Shaping a minibinder for an oyster EF-hand protein

The surface this binder covers is built mostly from helices, edged by loops, and mixes oily side chains with charged ones. It belongs to an EF-hand domain-containing protein from oysters (Ostreidae).

Target sequence: MEISQPRNAFRELFFKHASEDGKLEAKELKEFISELSRTELNEPLKFSTETCRSLVTMMDRNRSGGMNYGEALKMWREIKEYIAVFQQFDVDKVGEIKIPQFDKLLRSLASTLGFPVNRRIEMAIVRRYADRDDKIRLQDFIIIICKLTLMHQIFKEQQAKSGASDSTSFSMNEVKTAVVVSYQRACRA

Starting 67-residue binder: DILEELKEKAKKFKNKKFSWEEAILVMLFFSKNFPDTKSEEEEIEAVEEYFANGDDDEIIDALKKAQ

The two are predicted to dock like this:
């Protein structure tokens, strides 16, 4: 006997975990993703609180302090796309990829996301996030995406404020500001 | 002579332009230089103090090390 699944399972899970204001903070998002992924992906995604803070920071454009329902829908769609890309290179299905495969993955993703990533950036990311076994975990990949997206967003905001047209050229003060703001936004999520 | 050296240093930093790639390298390099043992609030204060005190040579050195 086949029973059709509820069309609003995502919505029910979201409001199960959301606070009274209808938003998920990082801790609530962690439980929401774990339960949702068990249902939709047949395995729970066990993201750290740090990873979930990065996700909230990336999606919370008005800096309201949490992820609303619409933002959660967009986040989940993007996470599934990122997982699908990661799995193309995680051929052994172990949730980790070796550095040569991560190099290919990141170049494929940079083309899709529209921000330039060169070999120096790839090596810096590997140096920061690869474990002692020279592997990148899925949740580290998600953190990397969130940080690159956030940084790109901050630079675009700075360029819009200054009226500058050159998206590839930043002053020392613009770089300093972007780094400081990226830390401020990550900690407040 | 000292005055000319200071003027050239000021010109160097005032005129430095960063590519998107260089800006990301700075962010990634400095993310590993702040202590993991601090609370997130303390980490923000350290980052703010570090850049507010404005030693541009360290940012340039970070780019050299990333190359």
């Amino acid at each position: 006997m086949e029973i059709s699944q509820p069309r609003n399972a995502f919505r029910e899970l979201f409001f199960k975990h959301a606070s009274e204001d209808g938003k998920l903070e990082a801790k609530e998002l962690k439980e929401f993703i774990s339960e949702l992924s068990r249902t939709e992906l047949n395995e729970p995604l066990k993201f750290s609180t740090e990873t979930c803070r990065s996700l909230v920071t990336m999606m919370d454009r008005n800096r309201s302090g949490g992820m609303n329902y619409g933002e959660a829908l967009k986040m989940w769609r993007e996470i599934k796309e990122y997982i699908a890309v990661f799995q193309q290179f995680d051929v052994d299905k172990v949730g980790e990829i070796k550095i040569p495969q991560f190099d290919k993955l990141l170049r494929s993703l940079a083309s899709t996301l529209g921000f330039p990533v060169n070999r120096r950036i790839e090596m810096a990311i590997v140096r920061r996030y690869a474990d002692r076994d020279d592997k990148i975990r899925l949740q580290d990949f998600i953190i990397i995406i969130c940080k690159l997206t956030l940084m790109h967003q901050i630079f675009k905001e700075q360029q819009a404020k200054s009226g500058a047209s050159d998206s590839t050229s930043f002053s020392m003060n613009e770089v300093k500001t972007a780094v400081v703001v990226s830390y401020q936004r990550a900690c407040r999520a | 002579d000292i005055l000319e050296e200071l003027k050239e240093k000021a010109k160097k930093f005032k005129n430095k332009k960063f590519s998107w790639e260089e800006a990301i390298l700075v962010m990634l390099f400095f993310s590993k230089n702040f202590p993991d043992t601090k609370s997130e609030e303390e980490e923000i204060e350290a980052v703010e103090e570090y850049f507010a005190n404005g030693d541009d040579d360290e940012i340039i050195d970070a780019l050299k090390k990333a190359q």

Every structure and binding effect here is computed, and none is measured. Each mutant is made from, and compared with, the best design so far, the incumbent. Substitutions are always in the binder, and residues numbered above 100 are always the target's.

1. The starting binder has no reliable placement, so neither Trp20 in helix 2 nor Glu43 in helix 3 has known partners. Do W20F and E43K give it better affinity? Result: No, predicted affinity is about equal, and the start remains the incumbent. A smaller ring and a reversed charge leave the placement uncertain.

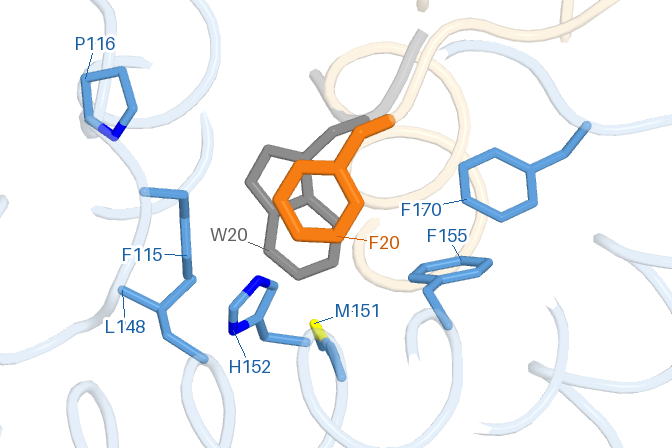
W20F near target Phe115, Met151, His152 and Phe155, with the old side chain gray, the new one orange and target residues blue. Each close-up shows one of several predicted models, with close polar atoms joined by dashes; only those that persist from model to model count as bonds in the text.

2. What is the impact on binding strength of pairing W20F with P35K, both in helix 2 of the still unplaced binder? Result: Predicted strength increases, and this mutant becomes the incumbent. Phe20 nestles against Phe115, Met151, His152 and Phe155, while Lys35 leans on Arg128. Phenylalanine plausibly suits that largely aromatic patch, and removing proline may steady the helix. Since W20F brings no gain alongside E43K, its partner seems to matter.

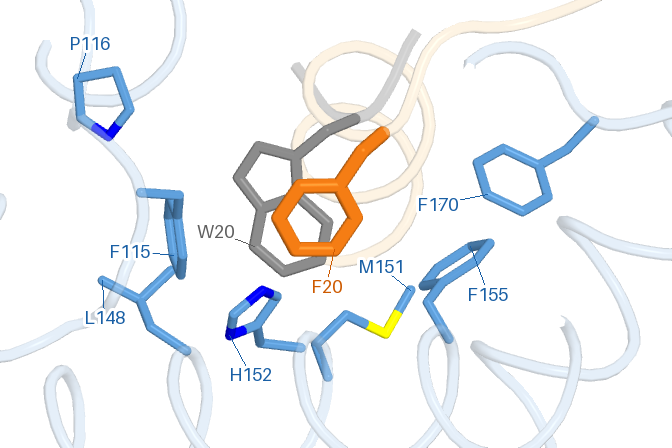
W20F beside target Phe115, Met151, His152 and Phe155.

3. Leu25, in helix 2, rests against Arg120 and Ile121. Would L25S disrupt binding? Result: Yes, predicted binding is disrupted, and the mutant cannot be placed reliably. Serine is probably too small and polar to cover isoleucine and the hydrocarbon stem of arginine.

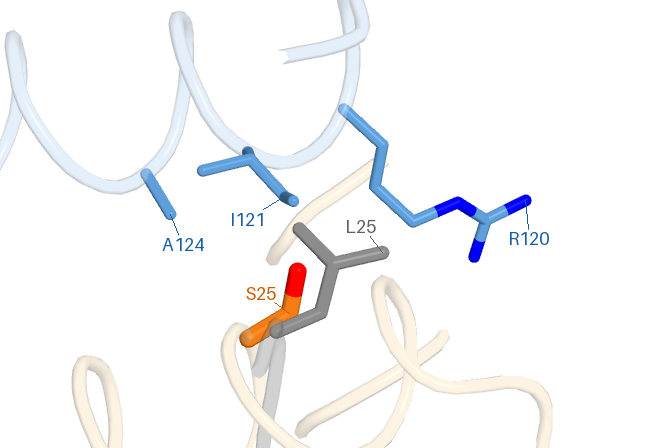
L25S with target Arg120, Ile121 and Ala124.

4. Ile59, in helix 4, lies against Met172, and the terminal Gln67 grazes Arg120. Gain, loss or no change from I59W with Q67E? Result: A predicted loss, with no dependable binding position. Tryptophan may be too bulky beside Met172, though the added negative charge could also contribute.

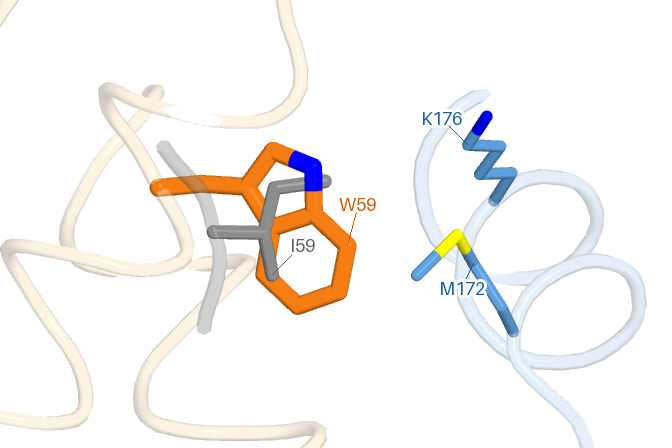
I59W with target Met172 and Lys176.

5. In helix 2, Glu21 touches Ile121, while Phe29 has no lasting target contact. Do E21D and F29L give better affinity than the incumbent has? Result: Yes, predicted affinity is better, and both are carried forward. Asp21 keeps the Ile121 contact and hydrogen-bonds to Asn118, and Leu29 brushes Ala124. The shorter acid may position its carboxylate better, but neither substitution is tested alone.

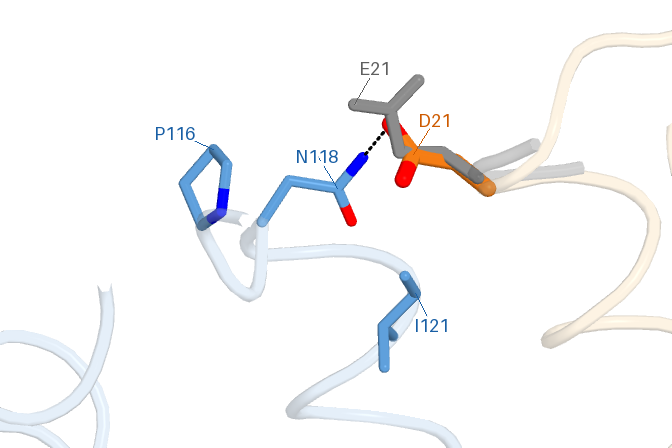
E21D with target Pro116, Asn118 and Ile121.

6. Leu3, in helix 1, skims Asn173 and Thr177, and Ile59 now meets both Met172 and Lys176. How do L3M and I59Q affect binding strength? Result: Predicted strength falls sharply, and the placement becomes uncertain. Both replacements of Ile59 fare poorly, suggesting a need for a compact hydrophobic residue, although each comes with a second substitution.

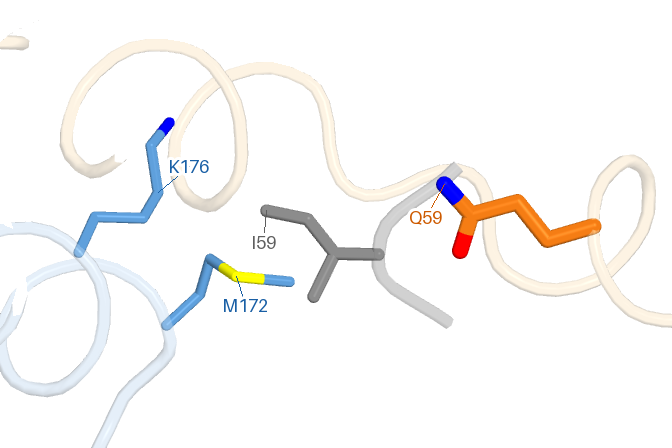
I59Q overlaid on the incumbent's pose, with target Met172 and Lys176.

7. Asp21 bonds to Asn118 and touches Ile121, while Asp56, in helix 4, contacts Met172 and forms a salt bridge with Lys176. Would D21N and D56P disrupt binding? Result: Yes, severely in the prediction, which settles on no reliable pose. Two negative charges disappear, and proline may distort helix 4, so the blame cannot be divided.

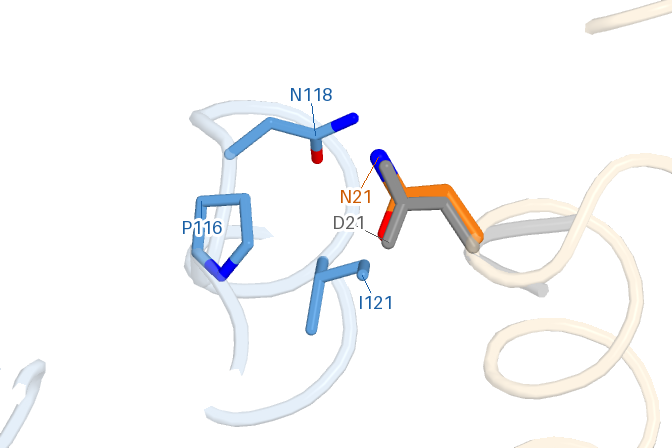
D21N with target Pro116, Asn118 and Ile121.

8. In helix 2, Met27 lies against Lys147, Met151 and Val179, and Ser31 hydrogen-bonds to Arg128. Gain, loss or no change from M27R with S31D? Result: A predicted gain, and a new incumbent. Asp31 forms salt bridges with Arg128 and Lys147 and a hydrogen bond with Tyr183. Arg27 keeps methionine's contacts and bonds to Ser182 and Tyr183, but brings positive charge close to Lys147. The new polar links may outweigh that repulsion and some packing lost by binder Phe20, Ile24 and Leu28.

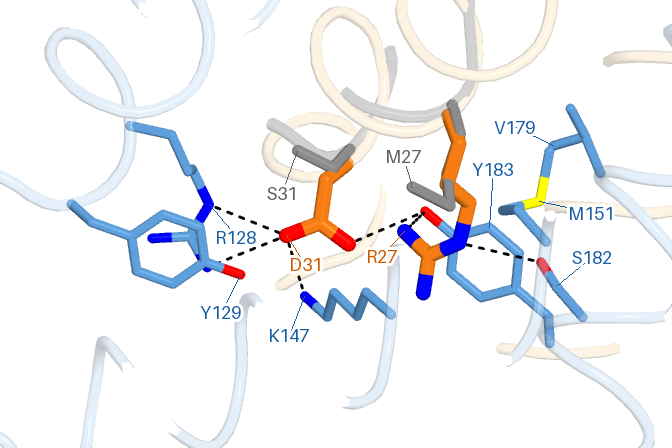
M27R and S31D among target Arg128, Lys147, Met151, Val179, Ser182 and Tyr183.

9. Asp56 still engages Met172 and Lys176, and Ala66, also in helix 4, just reaches Arg120. Do D56W and A66D improve on the incumbent's affinity? Result: No, predicted affinity is much poorer. Asp66 gains a salt bridge with Arg120, but Trp56 keeps only the Met172 contact, and binder Asp31 loses its bridge to Arg128. One new charge pair apparently cannot repay those losses.

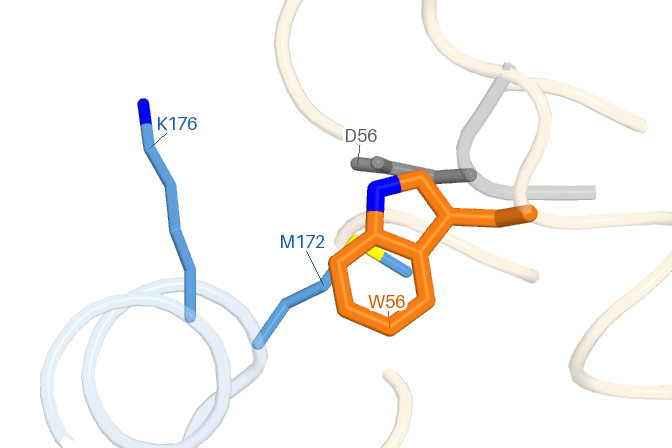
D56W with target Met172 and Lys176.

10. Phe18, in a loop, makes a backbone-to-backbone hydrogen bond with Phe170 and touches Ser171, Met172 and Val175. Ile44, in helix 3, meets Gln184 and Cys187. What do F18Y and I44S do to binding strength? Result: Predicted strength decreases. Tyr18 keeps all but the Ser171 contact, Ser44 trades its predecessor's partners for Tyr183, and the Asp31 bridge to Arg128 is lost. Reduced hydrophobic cover at position 44 is one plausible cause.

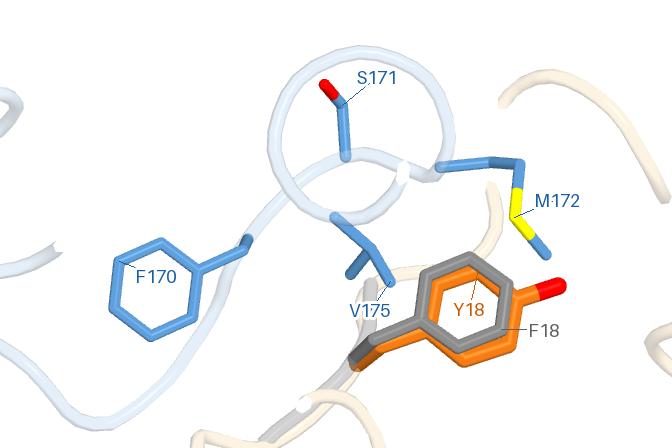
F18Y with target Phe170, Ser171, Met172 and Val175.

11. Phe20 sits against Phe115, His152 and Phe155. Would F20E disrupt binding? Result: Yes, predicted binding suffers badly, and no trustworthy pose remains. A carboxylate is probably costly to bury among these rings and cannot replace the aromatic packing.

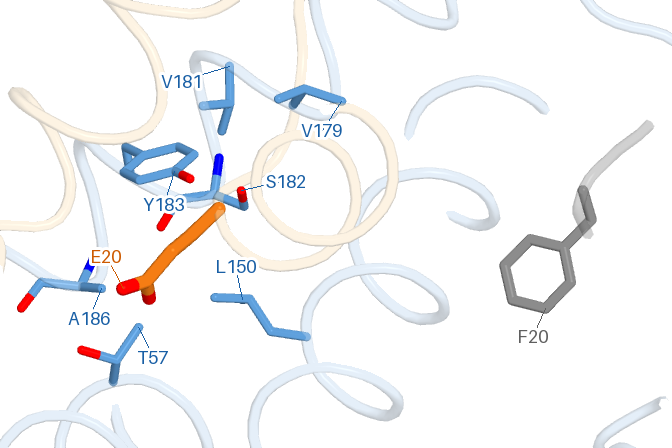
F20E overlaid on the incumbent's pose, with target Thr57, Leu150, Val179, Ser182 and Tyr183 among the residues drawn.

12. Ser19, in the loop, grazes Thr168 and Phe170, and Ile44 meets Gln184 and Cys187. Gain, loss or no change from S19A with I44T? Result: A large predicted loss. Ala19 makes the same faint contacts, while Thr44 touches Tyr183 and Gln184 and bonds to the Tyr183 backbone. The binder shifts, and Asp31 loses its bridge to Arg128. As with serine, a small polar residue at 44 may seat helix 3 poorly, though S19A could share responsibility.

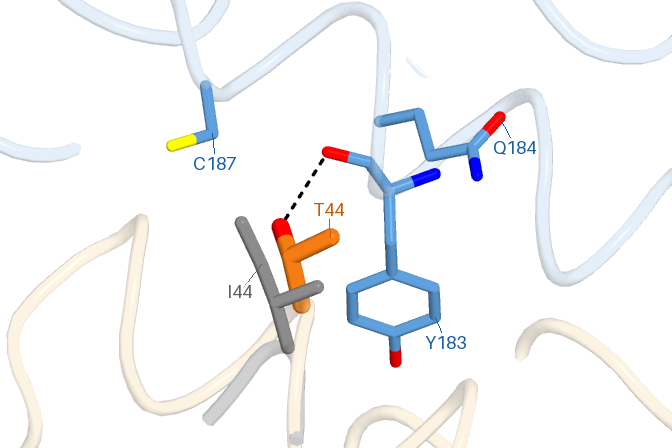
I44T with target Tyr183, Gln184 and Cys187.

13. Ala46, in helix 3, makes no consistent contact with the target. Does A46G give better affinity? Result: No, predicted affinity is poorer. Gly46 also stays clear of the target, so contacts do not explain this. Glycine's flexibility may weaken the helix.

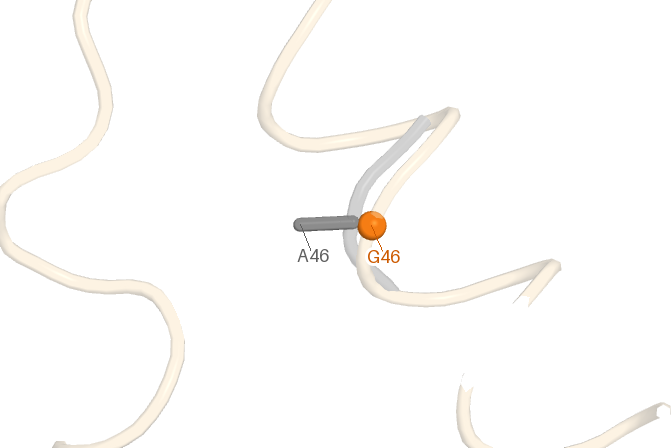
A46G, with no target residue close enough to draw.

14. Leu63, in helix 4, shares a backbone hydrogen bond with Arg120. What is the impact of L63F? Result: Predicted binding strength drops steeply. Phe63 only grazes Arg120, the bond is gone, and binder Val26 loses contact with Val179. The larger ring may disturb how the binder's helices fit together.

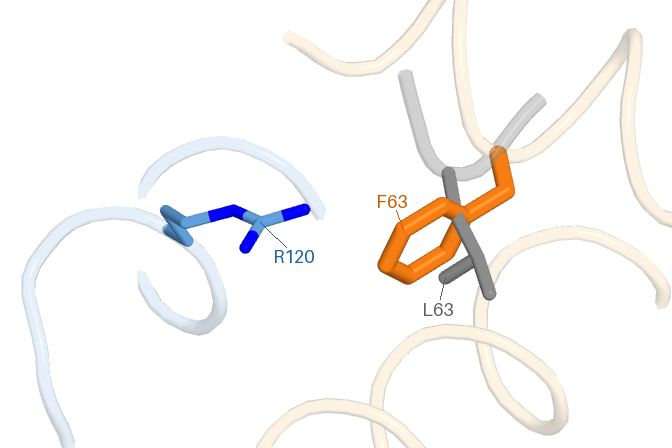
L63F with target Arg120.

15. Leu25 still rests against Arg120 and Ile121. Would L25M disrupt binding? Result: No, predicted binding looks undisturbed, and the incumbent keeps its leucine. Met25 retains both contacts and adds Ala124. Set beside serine, this suggests the position needs hydrophobic bulk more than one exact shape.

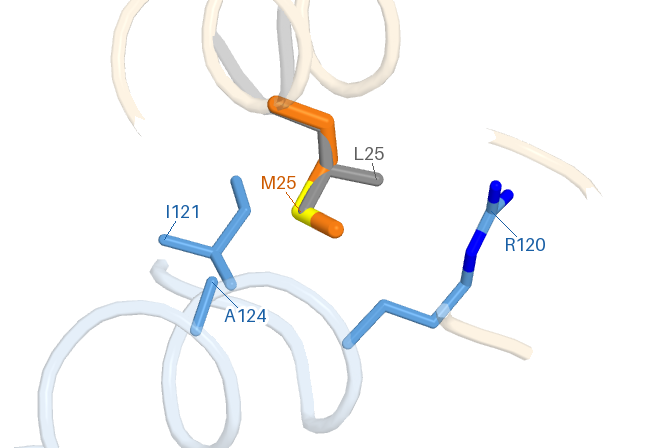
L25M with target Arg120, Ile121 and Ala124.

16. Arg27 lies against Lys147, Met151, Val179 and Tyr183, and hydrogen-bonds to Ser182 and Tyr183. Gain, loss or no change from R27L? Result: A predicted gain, and this mutant takes over as incumbent. Leu27 gives up the hydrogen bonds but packs against Met151, Val179 and Tyr183 without placing positive charge near Lys147. Binder Phe20 and Ile24 now reach Met151, and Leu28 regains Ile125. Better packing and less repulsion likely outweigh the lost bonds, hinting that Asp31 drives the gain in mutant 8.

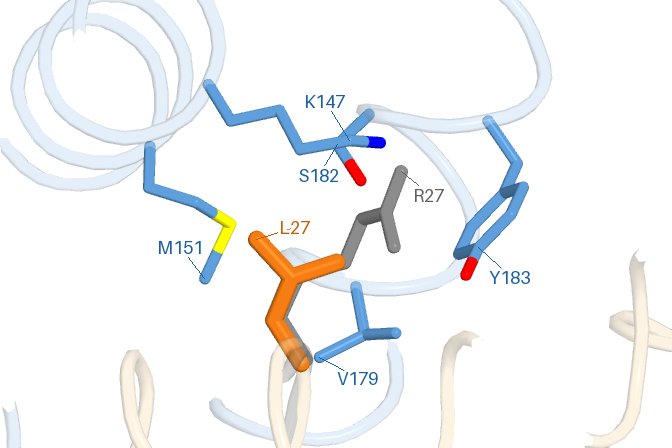
R27L with target Lys147, Met151, Val179, Ser182 and Tyr183.

17. Phe34, in helix 2, leans on Tyr183. Does F34V give better affinity than the incumbent has? Result: No, predicted affinity is far poorer. Val34 makes no lasting target contact, and binder Leu27 also loses Tyr183. Valine is probably too short to replace the ring, and it is less comfortable in a helix.

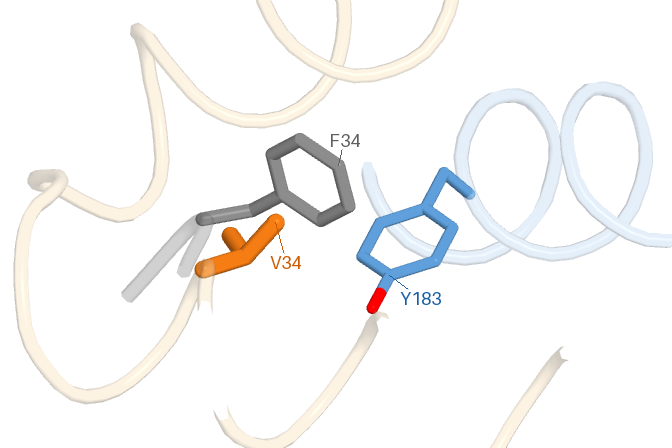
F34V with target Tyr183.

18. Lys17, in the loop, touches Ser169, and Glu43 lies against Tyr183 and Cys187. How do K17M and E43M affect binding strength? Result: Predicted strength decreases greatly. Met17 extends to Phe170 and Ser171, but Met43 loses Cys187, and binder Phe51 loses a backbone hydrogen bond with Lys176. The contacts offer no clear single cause.

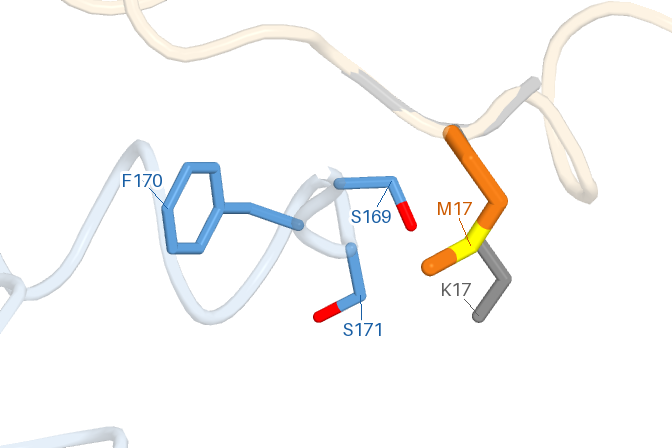
K17M with target Ser169, Phe170 and Ser171.

The best design is mutant 16, carrying W20F, E21D, M27L, F29L, S31D and P35K. It has a confidently modelled interface and is predicted to bind far better than the start.

Final sequence: DILEELKEKAKKFKNKKFSFDEAILVLLLFDKNFKDTKSEEEEIEAVEEYFANGDDDEIIDALKKAQ

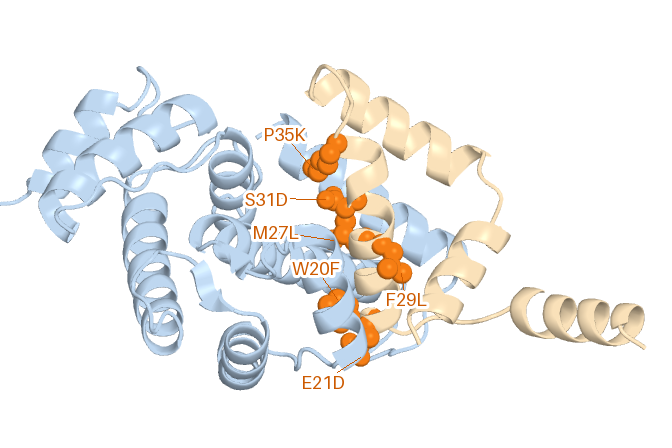
The whole final complex, with the target pale blue, the binder pale orange and side chains that differ from the start as orange spheres.

What does this target want? The predictions favor a hydrophobic face on binder helix 2: phenylalanine at 20 among Phe115, Met151, His152 and Phe155, leucine or methionine at 25 against Ile121, leucine at 27 against Met151 and Val179, and phenylalanine at 34 against Tyr183. The favored designs also keep binder Phe18, Ile44, Ile59 and Leu63 around that face, and place aspartates at 21 for Asn118, at 31 for Arg128 and Lys147, and at 56 for Lys176. Except for Leu63, these surrounding preferences rest on paired substitutions and are less certain.

The predictions argue against a negative charge at 20, a positive one at 27, small side chains at 25 or 34, a ring at 63 and glycine at 46. More tentatively, they disfavor polar residues at 44 or 59, tryptophan at 56 or 59, and proline at 56.